The starting design is a 70-residue helical minibinder: NKEEKEIEKKKKEFEKEVEKAEKEASKEEIEKYLKSIIIFLAKTKTKNIEAIGELLVLADKLVKLIEKSN

Its target is TD and POZ domain-containing protein 1 from Araneoidea, possibly a single domain of it: MLQFMYTADHRDLRWNSACQLYEAADKYEILSLKKICSSFLVSDLSVTNACELLDLFDMHQDADEKQVVQNFILKRDAEVFNSEEWKRFIETNTKLAADTMVLKYKK

Predicted structure:
């Protein structure tokens, strides 16, 4: 088996570990670790990972970081909405995708 | 540069602790190592995102060890 998963070019071991730690920190209520992890993930926010982060932050009820990701998506909407990641996101997280798109027209 | 040398020194210290934990550390030692990484990350003012990510990898390994032992 490959030691460095091919998908790691954009989502390297550090990214995957931060996601897993974020979930663990939320589960065990280690707020400082949760914030360290979310800040790290947001620092690398991009068109290709925005949907994943939006789902993660929504699932763990992190309203502040969720809003940061939604604002990024709306600012880069032409790129995000035409991406393969967004097309899959609509299929898997239909309500969250719709809620995000609606924000574009409420302002 | 001085800040980067300090971070590299701490990273190597944490790497040795994680390696020891993977082989033979007690749950209490693993928790101690994890706490020390978290404290360092909470106090550091570094903007070296790569270094922060490497430390998070080490912390993740320790969390997984704790979860395995229950």
């Amino acid at each position: 088996m490959l030691q460095f998963m091919y998908t790691a070019d954009h989502r390297d071991l550090r990214w995957n570990s931060a996601c897993q730690l974020y979930e663990a920190a939320d589960k065990y209520e280690i707020l400082s670790l949760k914030k360290i992890c979310s800040s790290f993930l947001v620092s690398d926010l991009s068109v290709t990972n925005a949907c994943e982060l939006l789902d993660l932050f929504d699932m763990h009820q992190d309203a502040d970081e969720k809003q940061v990701v939604q604002n990024f998506i709306l600012k880069r909407d032409a790129e995000v909405f035409n991406s393969e990641e967004w097309k899959r996101f609509i299929e898997t997280n239909t309500k969250l995708a719709a809620d995000t798109m609606v924000l574009k027209y409420k302002k | 540069n001085k800040e980067e040398k300090e971070i590299e020194k701490k990273k190597k210290e944490f790497e040795k602790e994680v390696e020891k934990a993977e082989k033979e550390a007690s749950k209490e030692e693993i928790e101690k190592y994890l706490k020390s990484i978290i404290i360092f990350l909470a106090k550091t003012k570094t903007k070296n995102i790569e270094a922060i990510g490497e430390l998070l990898v080490l912390a993740d390994k320790l969390v997984k060890l704790i979860e395995k032992s229950n």

The binder rests mainly on its third helix, where I49, I52, L56, A59 and V63 cover target L21 and F40. From its second helix, I38 and L41 meet target L33 and I36, while polar contacts reach target R14, S17 and Q20. All structures and binding outcomes here are computed predictions, untested by experiment.

## Variant 1

Problem: Binder L56 lies against target L21 and F40. What does L56R do?

Solution: It is strongly disfavored by the calculation, which finds no reliable binding pose. A charged side chain probably suits this hydrophobic patch poorly.

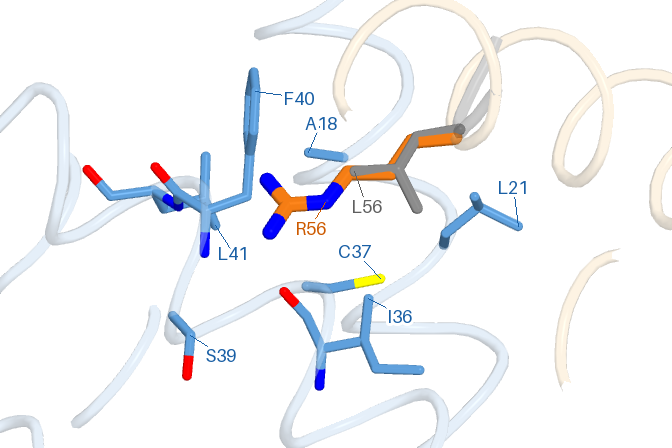
L56R overlaid on the earlier pose, with the old side chain gray, the new one orange and target residues, including L21 and F40, blue. Dashes in these pictures mark polar contacts in a single prediction; the discussion ignores those that don't recur across predictions.

## Variant 2

Problem: Binder G53 grazes target R14 and F40, and binder A59 touches target L21. How does G53W+A59L fare?

Solution: It is predicted to bind much more weakly and cannot be placed with confidence. Both substitutions add bulk, so either might push the helix off the target.

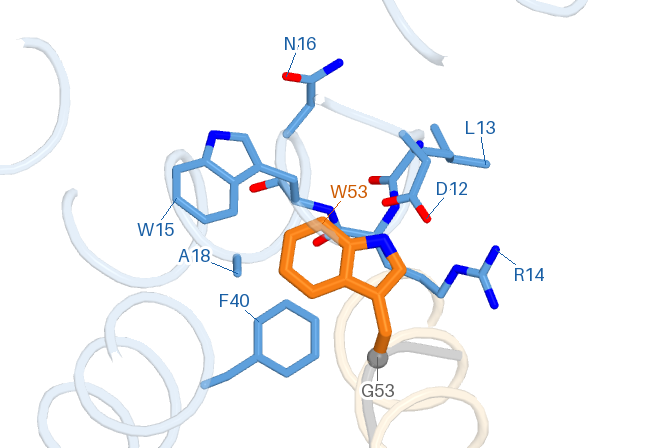
G53W overlaid on the earlier pose, near target R14, W15 and F40.

## Variant 3

Problem: Binder L56 contacts target L21 and F40, while binder D60 hydrogen-bonds to target S17 and touches target L21. What follows from L56M+D60E?

Solution: The pair is predicted to be damaging, and the pose becomes uncertain. Each substitution keeps its chemical class but lengthens the side chain, suggesting that geometry matters at one or both sites.

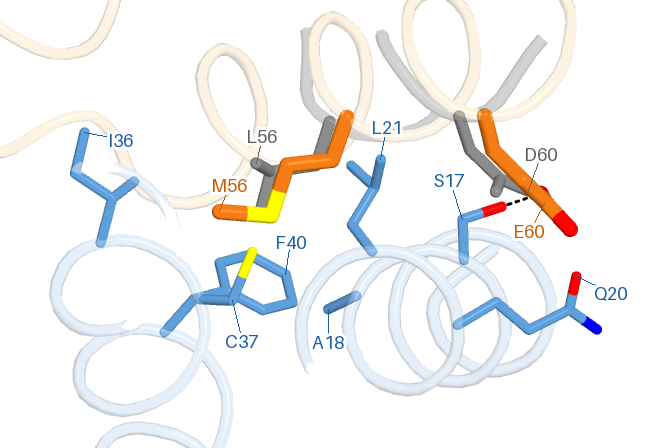
L56M+D60E beside target S17, L21 and F40.

## Variant 4

Problem: Binder G53 and L56 both border target F40, the glycine only faintly. What is the effect of G53V+L56F?

Solution: The calculation heavily disfavors it and settles on no clear pose. Both new residues are hydrophobic but larger, so crowding is plausible.

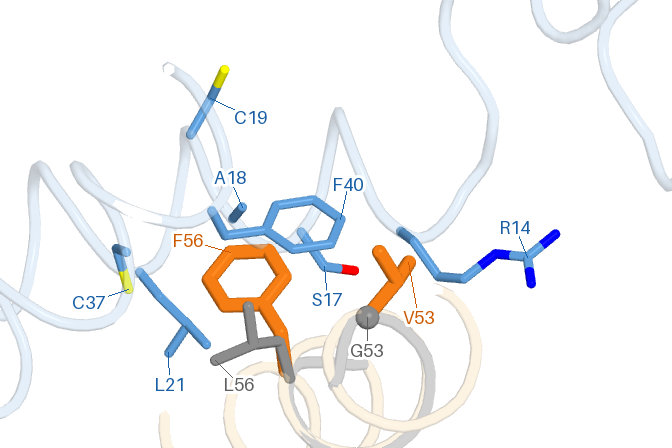
G53V+L56F superimposed on the earlier pose, near target R14, L21 and F40.

## Variant 5

Problem: What happens with L56F alone, at the binder position touching target L21 and F40?

Solution: Much weaker binding is predicted, with no dependable pose. This substitution suffices for a large loss, probably because a rigid ring fits poorly where branched leucine sits.

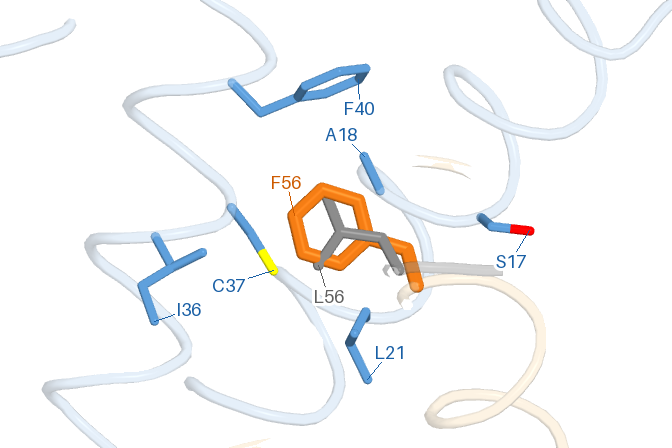
L56F among target L21, C37 and F40.

## Variant 6

Problem: Binder E54 forms a salt bridge with target R14, and binder V57 rests on target L13 and R14. How does E54D+V57G compare?

Solution: It is disfavored by the calculation, and its placement is unclear. Aspartate has less reach, while glycine removes packing surface and tends to loosen helices; either could be responsible.

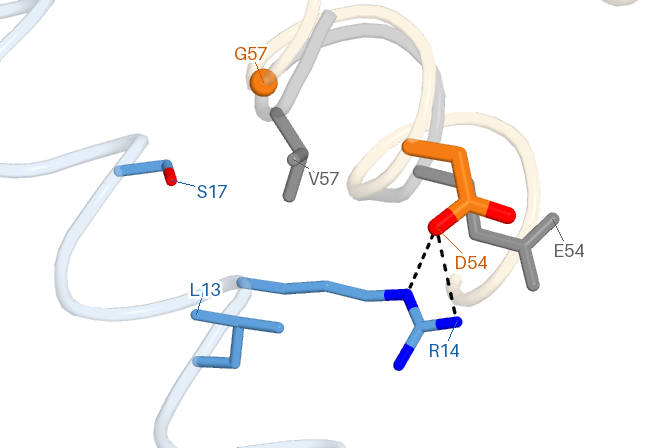
E54D+V57G beside target L13, R14 and S17.

## Variant 7

Problem: Binder L41 leans on target I36. What does L41E do?

Solution: It is predicted to be severely damaging, leaving no convincing pose. The likely cost is trading a hydrophobic contact for a charge that isoleucine cannot complement.

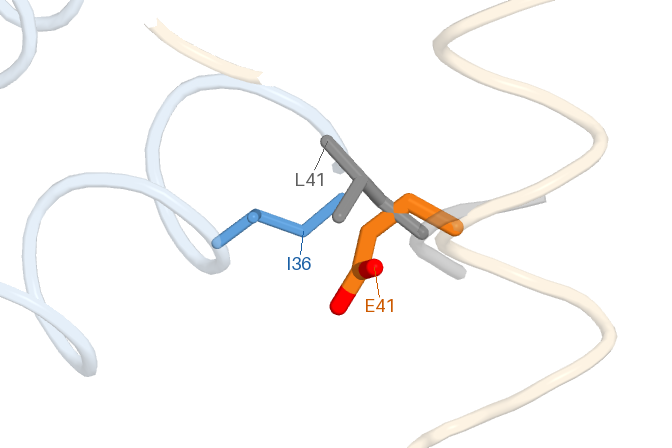
L41E next to target I36.

## Variant 8

Problem: Binder L56 meets target L21 and F40, and binder E67 brushes target A24 and Y28. What comes of L56E+E67G?

Solution: The variant is predicted to bind far more weakly, and its pose is unresolved. Charge on the hydrophobic patch is a likely cause, though the glycine may contribute.

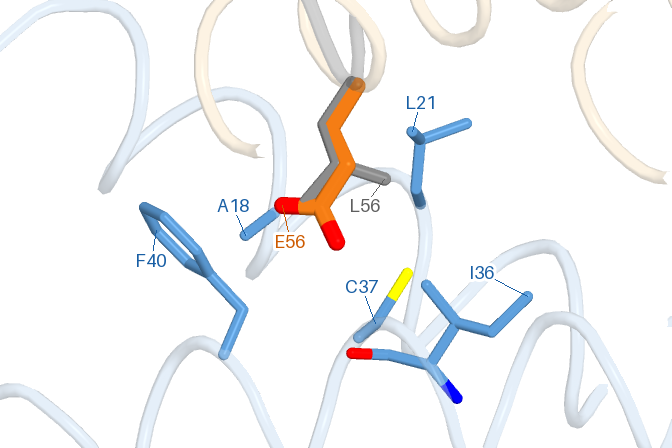
L56E overlaid on the earlier pose, among target L21, C37 and F40.

## Variant 9

Problem: Binder L41 contacts target I36, and binder D60 hydrogen-bonds to target S17. How does L41P+D60S fare?

Solution: The calculation disfavors it and offers no trustworthy pose. Proline may distort the second helix, or serine may fall short of aspartate's partner.

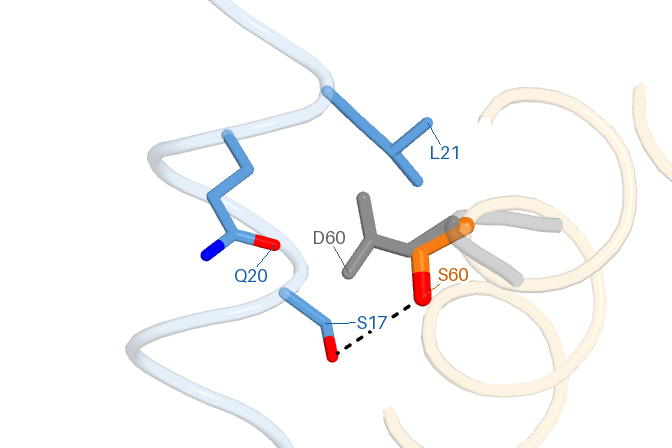
D60S near target S17, Q20 and L21.

## Variant 10

Problem: Binder L56 and A59 share target L21 as a partner. What does L56F+A59Y change?

Solution: It is predicted to be highly damaging, with no well-defined pose. Since L56F alone already causes a large loss, little can be learned about the tyrosine.

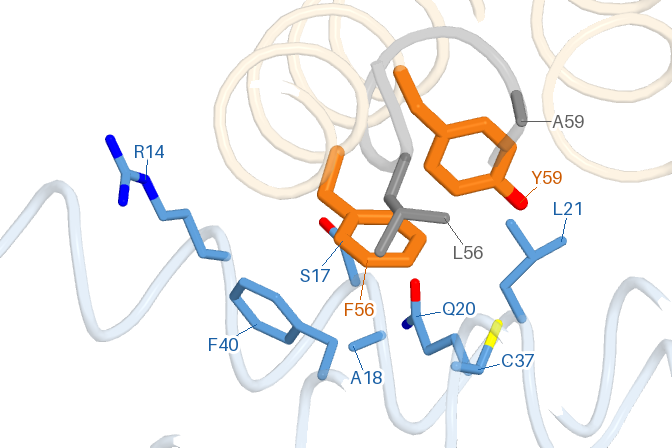
L56F+A59Y beside target Q20, L21 and F40.

## Variant 11

Problem: Binder A59 and V63 both sit against target L21. What is expected of A59M+V63I?

Solution: Binding is predicted to be much weaker, and the binder cannot be reliably positioned. There may be little spare room around target L21, even for hydrophobic groups.

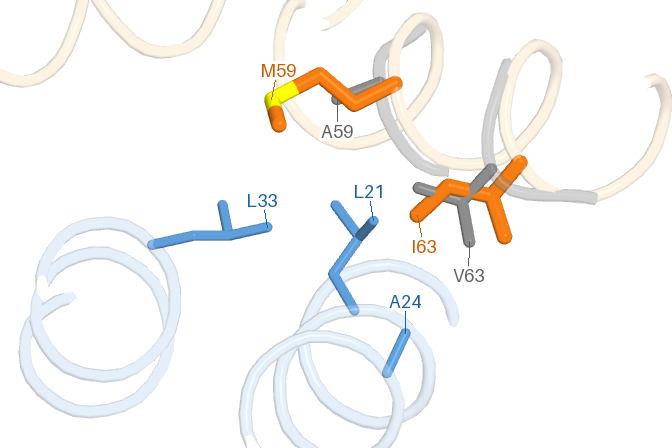
A59M+V63I near target L21, A24 and L33.

## Variant 12

Problem: Binder E54 pairs with target R14, and binder D60 with target S17. How does E54F+D60E compare?

Solution: It is predicted to bind more weakly, in an uncertain orientation. Phenylalanine cannot form the salt bridge, and glutamate may misplace the hydrogen bond, but these effects are not separated.

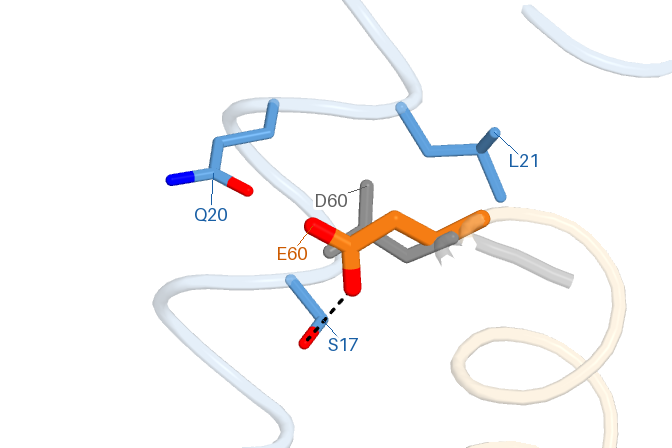
D60E beside target S17, Q20 and L21.

## Variant 13

Problem: Binder E50 makes a salt bridge with target R14, which binder G53 only skims. What follows from E50L+G53S?

Solution: The pair is strongly disfavored by the calculation and yields no firm pose. Losing the charge pair or crowding the glycine site could explain this.

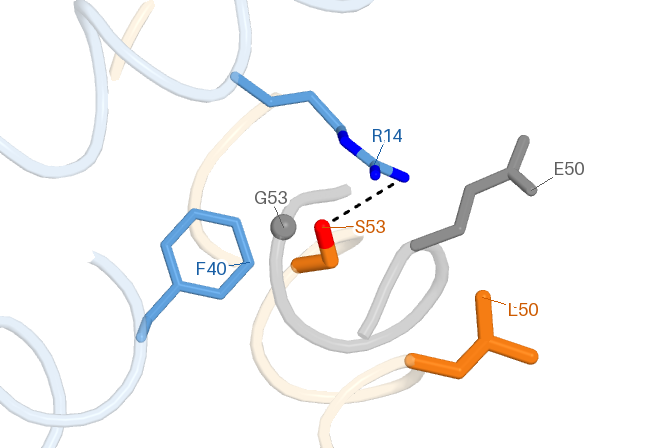
E50L+G53S near target R14 and F40.

## Variant 14

Problem: Binder K2, in the first helix, has no persistent target contact, whereas binder L56 touches target L21 and F40. What does K2N+L56E do?

Solution: Far weaker binding is predicted, without a credible pose. Charge at position 56 is again the likelier cause. The starting design remains the best design so far.

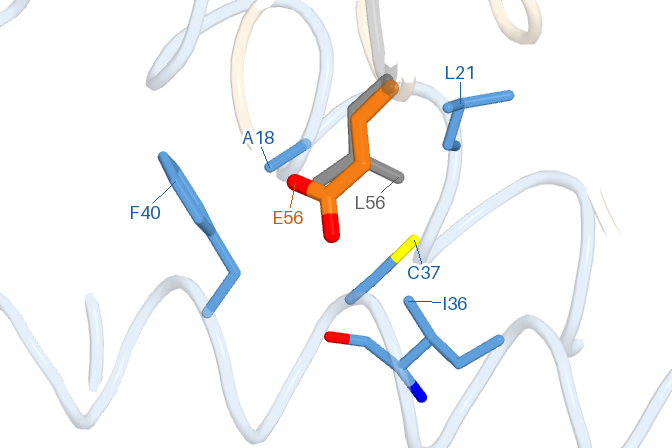
L56E superimposed on the earlier pose, beside target L21, I36 and F40.

## Variant 15

Problem: Binder I52 rests on target F40. How does I52M fare?

Solution: It is predicted to bind much more tightly and becomes the best design so far. Binder M52 keeps the contact with target F40 and also reaches target I36, probably because methionine is longer and more flexible.

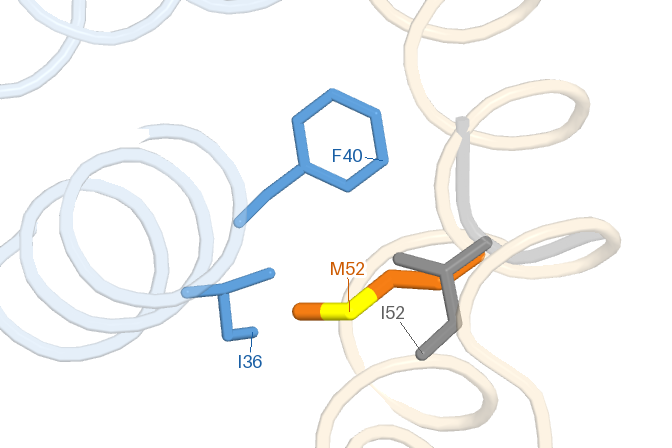
I52M beside target I36 and F40.

## Variant 16

Problem: Binder I37, in the second helix, has no lasting target contact, and binder M52 touches target I36 and F40. What is the effect of I37M+M52I?

Solution: The calculation favors it, making it the best design so far. The restored binder I52 touches only target F40, and binder M37 makes no consistent target contact. This design differs from the start by I37M alone, so that substitution accounts for the gain over the start, although the contacts do not explain why.

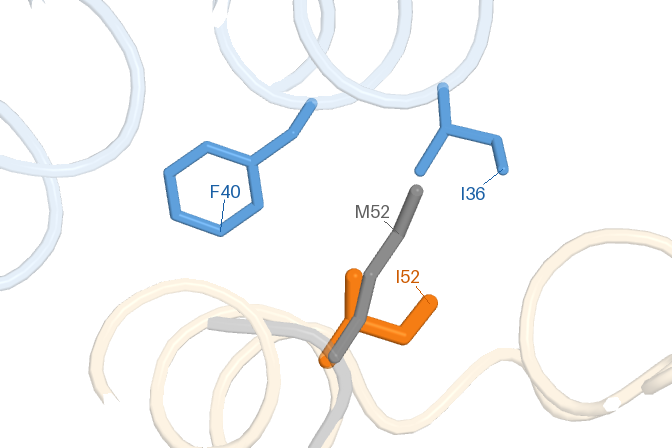
M52I beside target I36 and F40.

## Variant 17

Problem: In the binder's second helix, I30 has no regular target contact and A42 lightly touches target I36. What does adding I30L+A42E do?

Solution: It is predicted to be advantageous, and both substitutions are kept. Binder E42 lies against target S32 and hydrogen-bonds to it, binder L56 gains contact with target C37, and binder L30 has no stable target partner. A carboxylate suits serine's hydroxyl and may explain the gain, but neither substitution is tested alone.

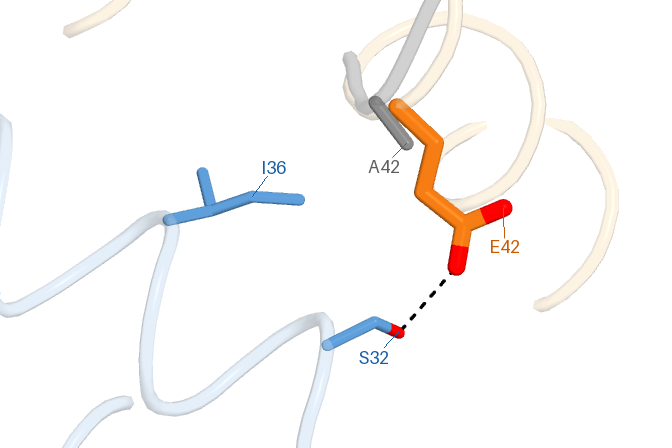
A42E near target S32 and I36.

## What this target wants

The best design overall carries I30L+I37M+A42E and is predicted to bind much more tightly than the start, with a confidently modelled interface: NKEEKEIEKKKKEFEKEVEKAEKEASKEELEKYLKSMIIFLEKTKTKNIEAIGELLVLADKLVKLIEKSN

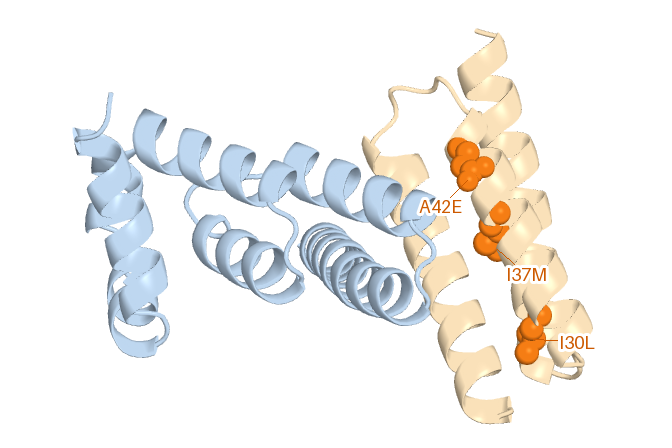
The final complex, with the target pale blue, the binder pale orange and side chains that differ from the start as orange spheres.

The predictions favor an aliphatic core: binder L56 against target L21, C37 and F40, and binder L41 against target I36. Binder I38, I49, V57 and V63 extend this surface over target L33, F40, L13 and L21, respectively. Methionine is favored at binder position 37 or 52; the two together are untested.

Around the core, the favored design places hydrogen-bonding side chains: binder E42, D60, K64 and E67 pair with target S32, S17, Q20 and Y28, respectively. The initial salt bridges to target R14 do not feature in the final interface.

The predictions argue most directly against charge at binder positions 41 and 56, and against phenylalanine at 56. Variants that enlarge binder G53 or A59, or replace binder D60, are also disfavored, though each carries a second substitution, so those warnings are less certain.